# Redesigning a minibinder for a MarR-type protein

The target is an HTH marR-type domain-containing protein from Agathobacter: MNEKQEGESHMFICKSDERDRMKSGNLFFQAWREQNEIVRKKHNLKKVEAQILGYLYFANPGETRGTDICKYLQMNKAMVSKTLDALEKRGLVEYQADENDRRFVHYYLADAAKPLCDDWNEIWNHAKSELFHGIPAEQVNIFLQVSRKMYENLIALSFDNQNQEKGKEM

The starting minibinder has 82 residues: SLSDFLSKILKMLISASKNGKSPKAAIMVAIFALLDYTAEIIDELEDDDDDDDDDREEKEEEIEAAFLLVLFLMASLDYPKQ

Folding the sequences together gives this model.
């Protein structure tokens, strides 16, 4: 009994290091996911409603048409339209007609959504604080800049491959 | 599978990119989609008592890879400061 458990513990030393890394990452992201669920339920939001509001929270101006929401969230047009209508009736979303093309409207968060956005920002800042704990701010800023440039390079490489594949099809 | 899911995410990020930059909203969508996907794998690990050790290790490696990708995407994202 004890000898078998000790043998398994010794065998798990190398694999427990991998399991410890997986456990820590899993627990961190599970906790963050649970915090997002607490916020969603606190604000009486369906999952799809929270997804659309979250999109609008991070969207740049000019990326807030219904078609943009469908594209980025990979949702069909009927679901996005129905959800935006419900959010508007709750006073959480507003819209304005496009200046140049009245077939399009731009959606944005209403002032009533500020408490939700504050809750989301708090969760996000807490998560970042945990991840970067003990790292000087200068090093964090360098890491963020490098990561951003690496990401841009990867996207540029993928775009070049798409152009080469199109040329071959011609 | 994780590979098929990642293909969808990458296609969305590439199609949303302009001048090699992806919108913050697209990156956030990718992060939450990855977290939802890992939740499904974690539920499979907890519900499946008859997985052998190789299948279990493979799923655990997928979860770790997805979490590392989430960390990379979080690092690529500028937070709104206003």
């Amino acid at each position: 009994m004890n000898e078998k458990q000790e043998g398994e513990s010794h065998m798990f030393i190398c694999k427990s290091d991998e399991r410890d890394r997986m456990k820590s990452g899993n627990l961190f992201f599970q906790a963050w996911r649970e915090q997002n669920e607490i916020v969603r339920k606190k604000h009486n939001l369906k999952k799809v409603e929270a997804q659309i509001l979250g999109y609008l929270y991070f969207a740049n101006p000019g990326e807030t048409r219904g078609t943009d929401i469908c594209k980025y969230l990979q949702m069909n047009k009927a679901m996005v339209s129905k959800t935006l209508d419900a959010l508007e009736k709750r006073g959480l979303v507003e819209y304005q007609a496009d200046e140049n093309d009245r077939r399009f409207v731009h959606y944005y968060l209403a002032d009533a959504a500020k408490p939700l956005c504050d809750d989301w920002n708090e969760i996000w800042n807490h998560a970042k604080s945990e991840l970067f704990h003990g790292i000087p701010a200068e090093q964090v800023n360098i890491f963020l800049q490098v990561s951003r440039k690496m990401y841009e390079n990867l996207i540029a490489l993928s775009f070049d491959n798409q152009n080469q594949e199109k040329g071959k099809e011609m | 599978s994780l590979s098929d899911f990642l293909s969808k995410i990458l296609k969305m990020l590439i199609s949303a990119s302009k001048n090699g930059k992806s919108p913050k909203a697209a990156i956030m969508v990718a992060i939450f989609a990855l977290l939802d996907y890992t939740a499904e794998i974690i539920d499979e690990l907890e519900d499946d008592d008859d997985d052998d050790d190789d299948d279990r290790e493979e799923k655990e490696e997928e979860i770790e890879a997805a979490f590392l990708l989430v960390l990379f995407l979080m690092a690529s994202l500028d937070y709104p400061k206003q």

The site is mostly helical. The binder's second and third helices lie against the target's F29, W32, F58, W124 and Y151, while its first reaches target Y72 and S158. The target's R21 and R148 supply salt bridges. All structures and binding effects here are computed rather than measured.

Each design modifies the best one so far, called the parent. Replacements always refer to binder residues.

## E57S/F67Y

Both positions are in helix 3. E57 has no steady partner, and F67 rests against target G25, N26 and F29. According to the prediction, this variant binds about as well as the parent, which stays. S57 finds no partner either, and Y67 keeps target N26 and F29, suggesting room for the added hydroxyl.

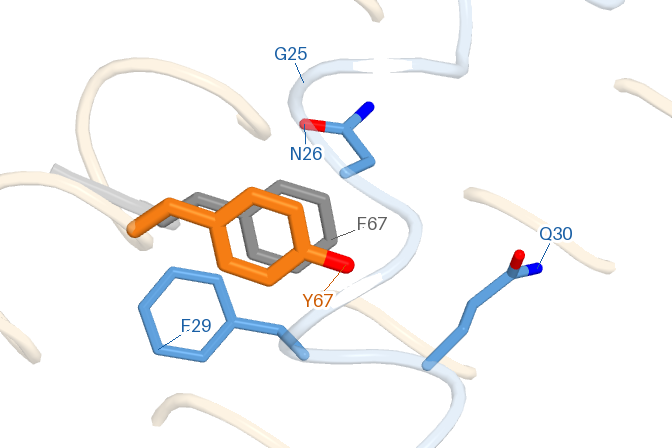
F67Y beside target G25, N26, F29 and Q30, with the old side chain gray, the new one orange and target residues blue. Throughout, dashed lines are the polar contacts of just the one model drawn; the text follows the consensus of the predictions, so the two can differ.

## A25Y/D36Q/A75V/D78E

In helix 2, A25 nestles against target Y55, F58 and A59, and D36 grazes R33. Further along, A75 meets target F143 and D78 pairs with R148. Compared with the parent, the design loses predicted affinity and is dropped. No reliable pose emerges. Tyrosine may be too large for position 25, but any of the four could be responsible.

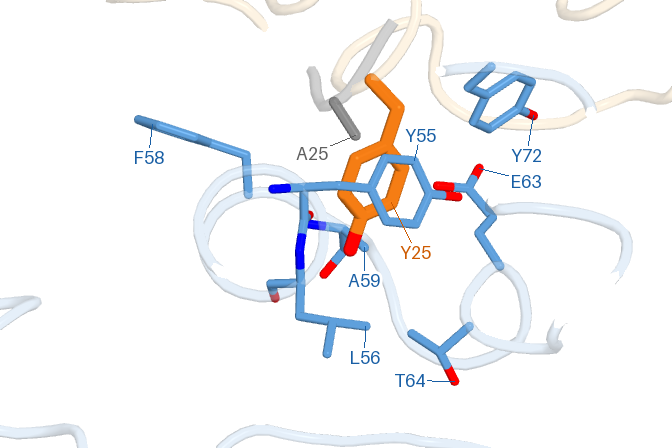
A25Y laid onto the parent's pose, near target Y55, F58, A59 and Y72.

## V29R/F67I/V70L/Y79V

V29 in helix 2 brushes target Y72 and L73, F67 and V70 share target F29, and Y79 in the tail leans on target F58 and W124. The variant is expected to bind less tightly, so the parent remains. Its placement is uncertain, though removing two aromatic rings and putting a charge beside nonpolar groups are plausible costs.

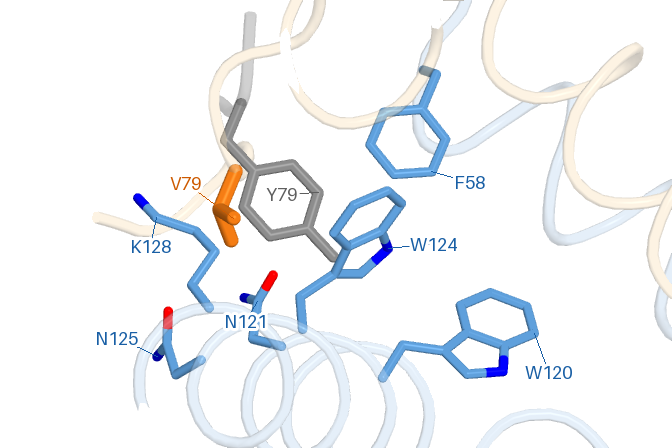
Y79V with target F58, W124, N125 and K128.

## V70I/S76E

In helix 3, V70 touches target F29 and S76 touches target Y151. Computationally, this design binds comparably to the parent and is not carried forward. Both new side chains keep those partners, so these positions seem to accept a little extra bulk.

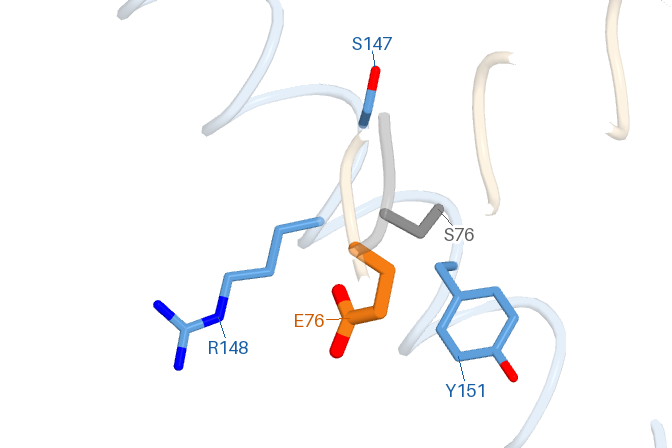
S76E with target S147, R148 and Y151.

## S17A/I42V

S17 in helix 1 just reaches target I155, and I42 in helix 2 sits against target N26. Set against the parent, the variant is a roughly equivalent binder in the model, and the parent stands. A17 settles onto target I155 and F159, while the shorter V42 loses its contact. The effects may cancel, or both may be small.

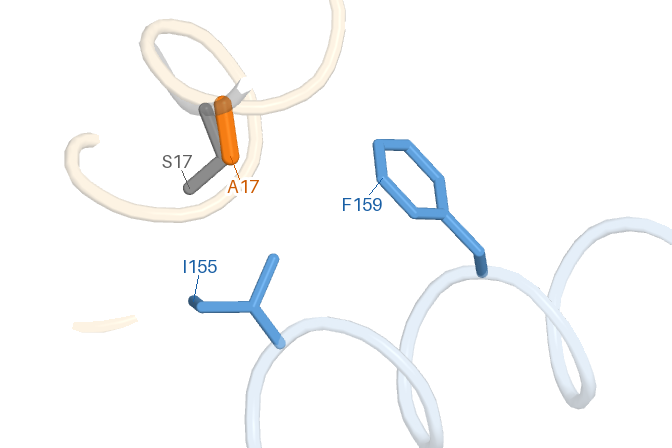
S17A with target I155 and F159.

## S15E/D78N

S15 in helix 1 makes a backbone hydrogen bond to target K71, and D78 in the tail forms a salt bridge with target R148. The prediction shows no real difference from the parent, which is retained. E15 gains a salt bridge to K71 as neutral N78 gives up R148, perhaps an even trade.

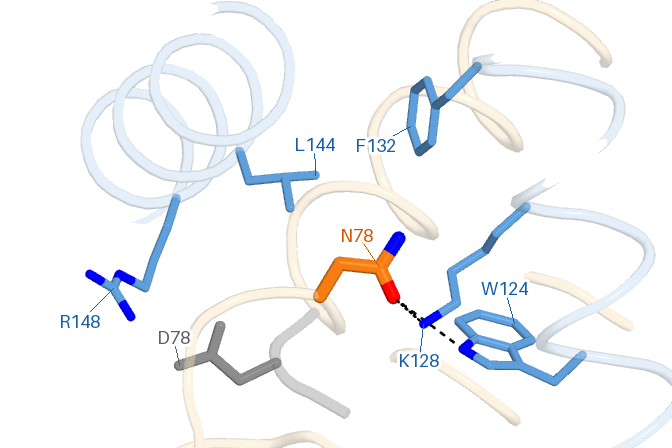
D78N with target W124, K128 and R148.

## I27V/F32H/D36Y/A75L

Along helix 2, I27 touches target Y151, F32 touches N36, and D36 skims R33. A75 in helix 3 meets target F143. This design shows a large loss of predicted affinity relative to the parent and is discarded. Without a dependable pose, the contacts cannot say why.

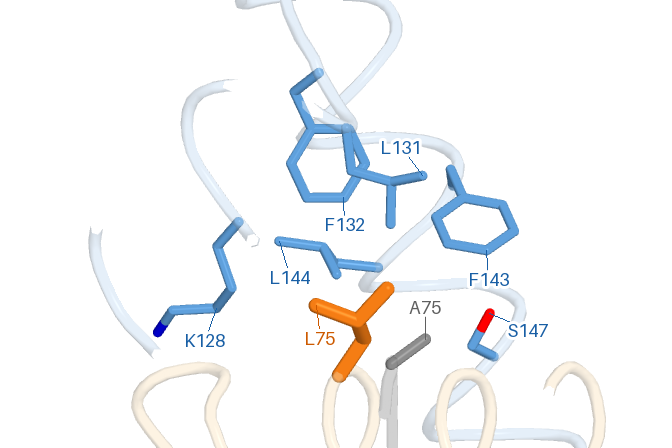
A75L among target L131, F132, F143 and L144.

## S22N/D78E

S22, in the loop after helix 1, hydrogen bonds to target Y151, and D78 pairs with target R148. The variant is predicted to bind more tightly and becomes the parent.

The new residues hardly explain this: N22 only grazes target N60, and E78 only grazes R148. Elsewhere, binder L35 gains target R33 and binder F72 gains target L154, so a subtle repacking may be responsible.

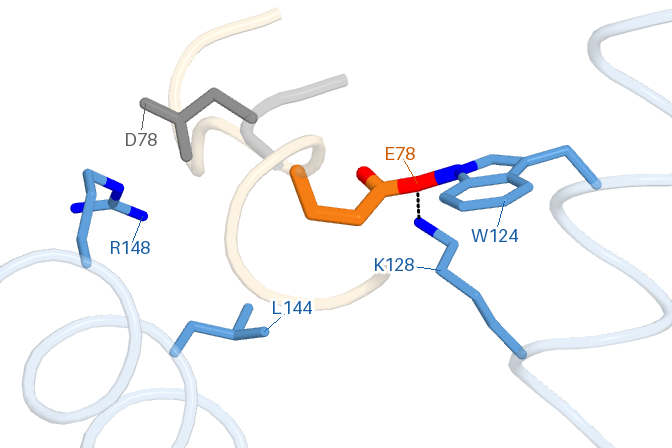
D78E with target W124, K128, L144 and R148.

## M28R/D36E/D53E/F67M

In this parent, M28 in helix 2 lies on target F58, and D36 forms a salt bridge with target R33. In helix 3, D53 brushes target K15, and F67 covers target G25, N26 and F29. Computed binding compares unfavorably with the parent, which is kept. The pose is unresolved, but a charge at 28 or the missing ring at 67 could disturb packing against the target's aromatics.

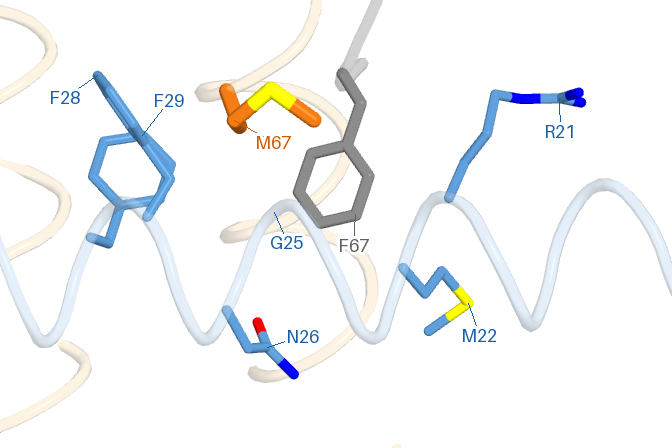
F67M with target M22, G25, N26 and F29.

## I14T/S76N

I14 in helix 1 rests on target S158 and F159, while S76 lightly touches target S147 and Y151. Set against the parent, this variant is a stronger predicted binder, and both replacements are carried forward.

T14 keeps the packing and adds a hydrogen bond to target S158. N76 bonds to the backbone of target S147 and lies against R148 and Y151. Each small polar side chain finds a partner, which probably helps, though their shares cannot be separated.

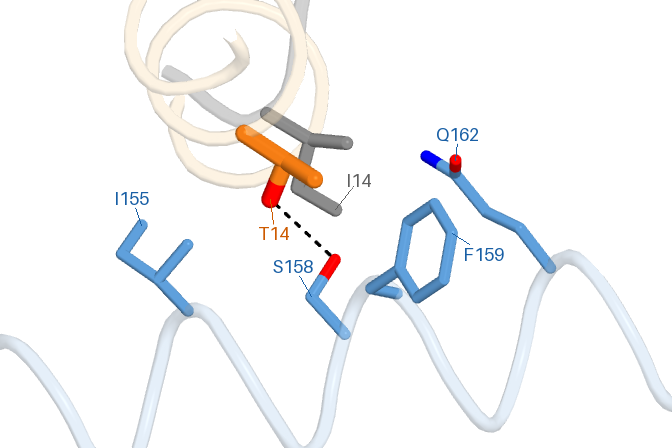
I14T with target I155, S158, F159 and Q162.

## M12L/M28F/A39Y/A75F

M12 in helix 1 scarcely reaches target Y72, and A39 in helix 2 scarcely reaches target R33. M28 and A75 touch target F58 and F143, respectively. According to the prediction, the design binds better than the parent and takes its place.

L12 now sits against target Y72, and F28 spans target G54, Y55 and F58. Y39 lies along target N26, F29 and R33, hydrogen bonding to N26 and the backbone of Q30. F75 reaches into a hydrophobic cluster of target L131, F132, F143 and L144. The rings likely bury surface that the earlier side chains left open, but no single replacement can be credited.

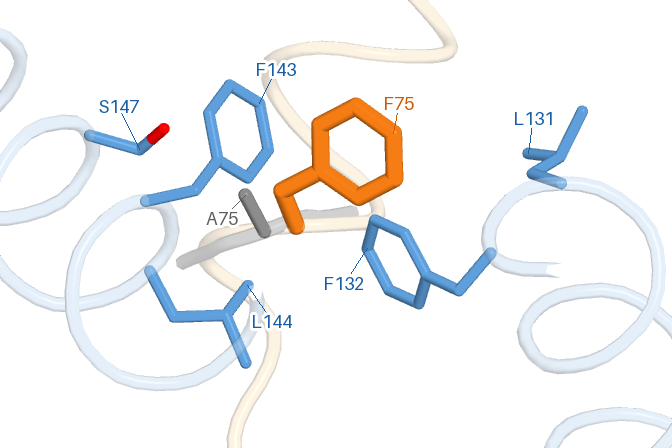
A75F among target L131, F132, F143 and L144.

## K18R/K21R

K18 in helix 1 leans on target F159. K21 in the following loop touches target E63 and makes a backbone hydrogen bond to N60. Compared with the parent, the variant loses modelled affinity and is set aside.

R18 keeps F159 and bonds to target Q162, but also approaches the positive target K166. R21 moves its hydrogen bond to the backbone of target P61. Charge repulsion or the altered loop contacts may be the cost.

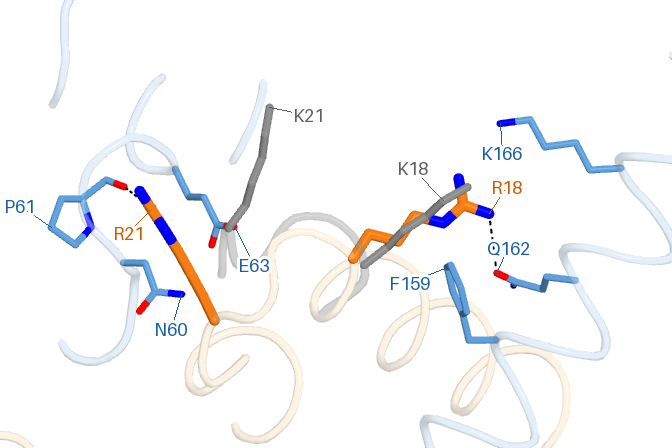
K18R/K21R with target N60, P61, E63, F159, Q162 and K166.

## F28R/E60D/I63L/L71V

F28 covers target G54, Y55 and F58. In helix 3, E60 pairs with target R19, E60 and I63 touch target M22, and L71 touches target F29. This design is expected to bind far less tightly, so the parent stays.

The binder shifts. R28 keeps only F58, D60 trades its salt bridge for a hydrogen bond to target N26, L63 moves to target G25, N26 and F29, and V71 meets target F143. Losing both the ring and the charge pair may unseat the helices.

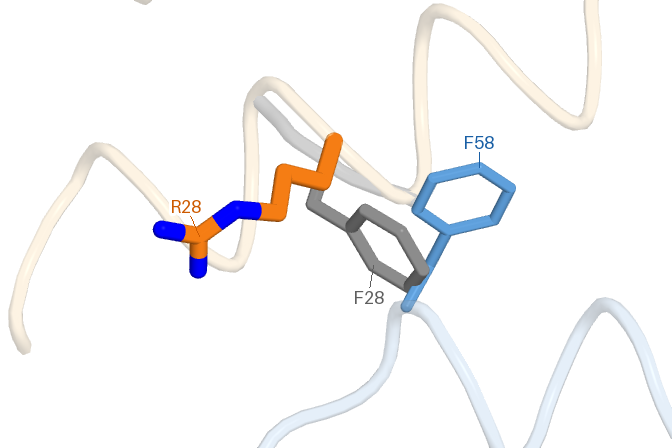
F28R beside target F58, with the parent laid onto the variant's pose.

## P23E/I42M

In helix 2, P23 and I42 make only glancing contact with target N60 and N26, respectively. Computationally, the variant binds comparably to the parent and is not adopted. E23 forms a salt bridge with target R148 and M42 settles onto N26, but binder Y39 stops packing there and binder F32 loses target N36, possibly offsetting the gains.

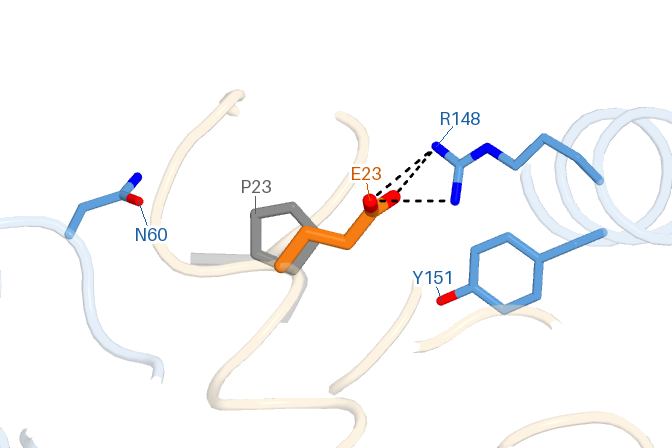
P23E with target N60, R148 and Y151.

## N22S/F28S/F67Q/L71I

In this parent, N22 hydrogen bonds to target Y55 and the backbone of N60. F28 covers target G54, Y55 and F58, while F67 and L71 share target F29. Set against the parent, the design is a far weaker predicted binder and is rejected.

S22 turns to target Y151, and S28 retains only F58. Q67 bonds to target N26 and, like I71, still touches F29. Exchanging two aromatic rings for polar groups probably sacrifices hydrophobic packing.

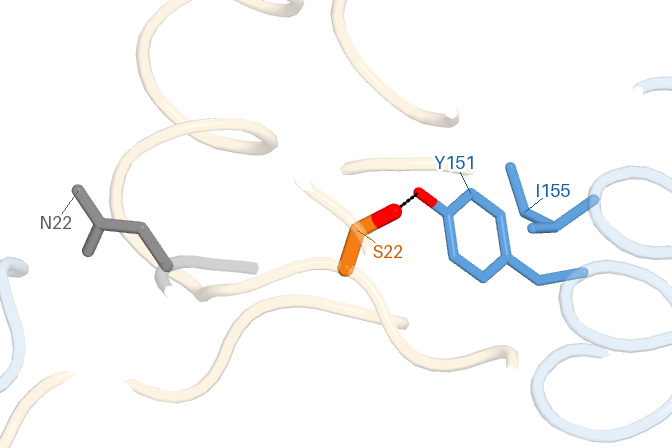
N22S near target Y151 and I155, with the parent laid onto the variant's pose.

## What this target wants from a binder

The best design carries M12L/I14T/S22N/M28F/A39Y/A75F/S76N/D78E. It is predicted to bind far better than the start, with a confidently modelled interface.

Its sequence is: SLSDFLSKILKLLTSASKNGKNPKAAIFVAIFALLDYTYEIIDELEDDDDDDDDDREEKEEEIEAAFLLVLFLMFNLEYPKQ

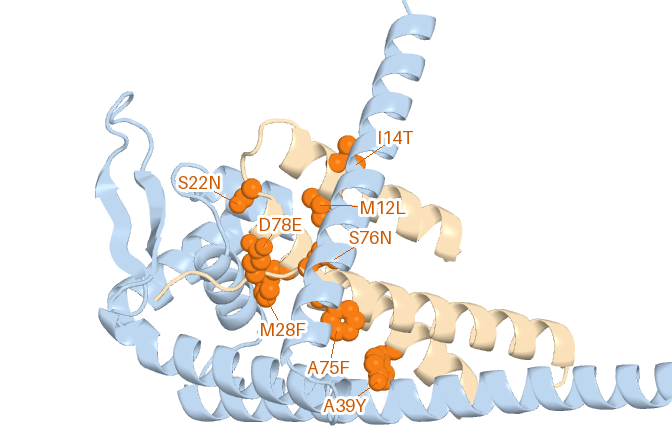
The final complex, with the target pale blue, the binder pale orange and side chains that differ from the start as orange spheres.

The predictions favor aromatic side chains on binder helices 2 and 3: F28 against target Y55 and F58, Y39 and F67 around target N26 and F29, and F75 in the cluster around target F143. In the tail, Y79 covers target F58 and W124. Tyrosine also appears acceptable at 67.

Around this core, they favor polar residues with partners. In the final model, binder N22 bonds to target Y55 and N60, T14 sits against target S158, and N76 and E78 engage target R148. Binder E60 and E64 pair with target R19 and R21. Designs adding a salt bridge at 15 or 23 bring no net predicted gain.

The predictions disfavor designs with arginine or serine at 28, a nonaromatic residue at 67, a replacement for D36, or arginines at both 18 and 21. Valine and leucine at 75 also appear only in designs with weaker predicted binding. Because every replacement comes with others, these preferences are inferences from combinations.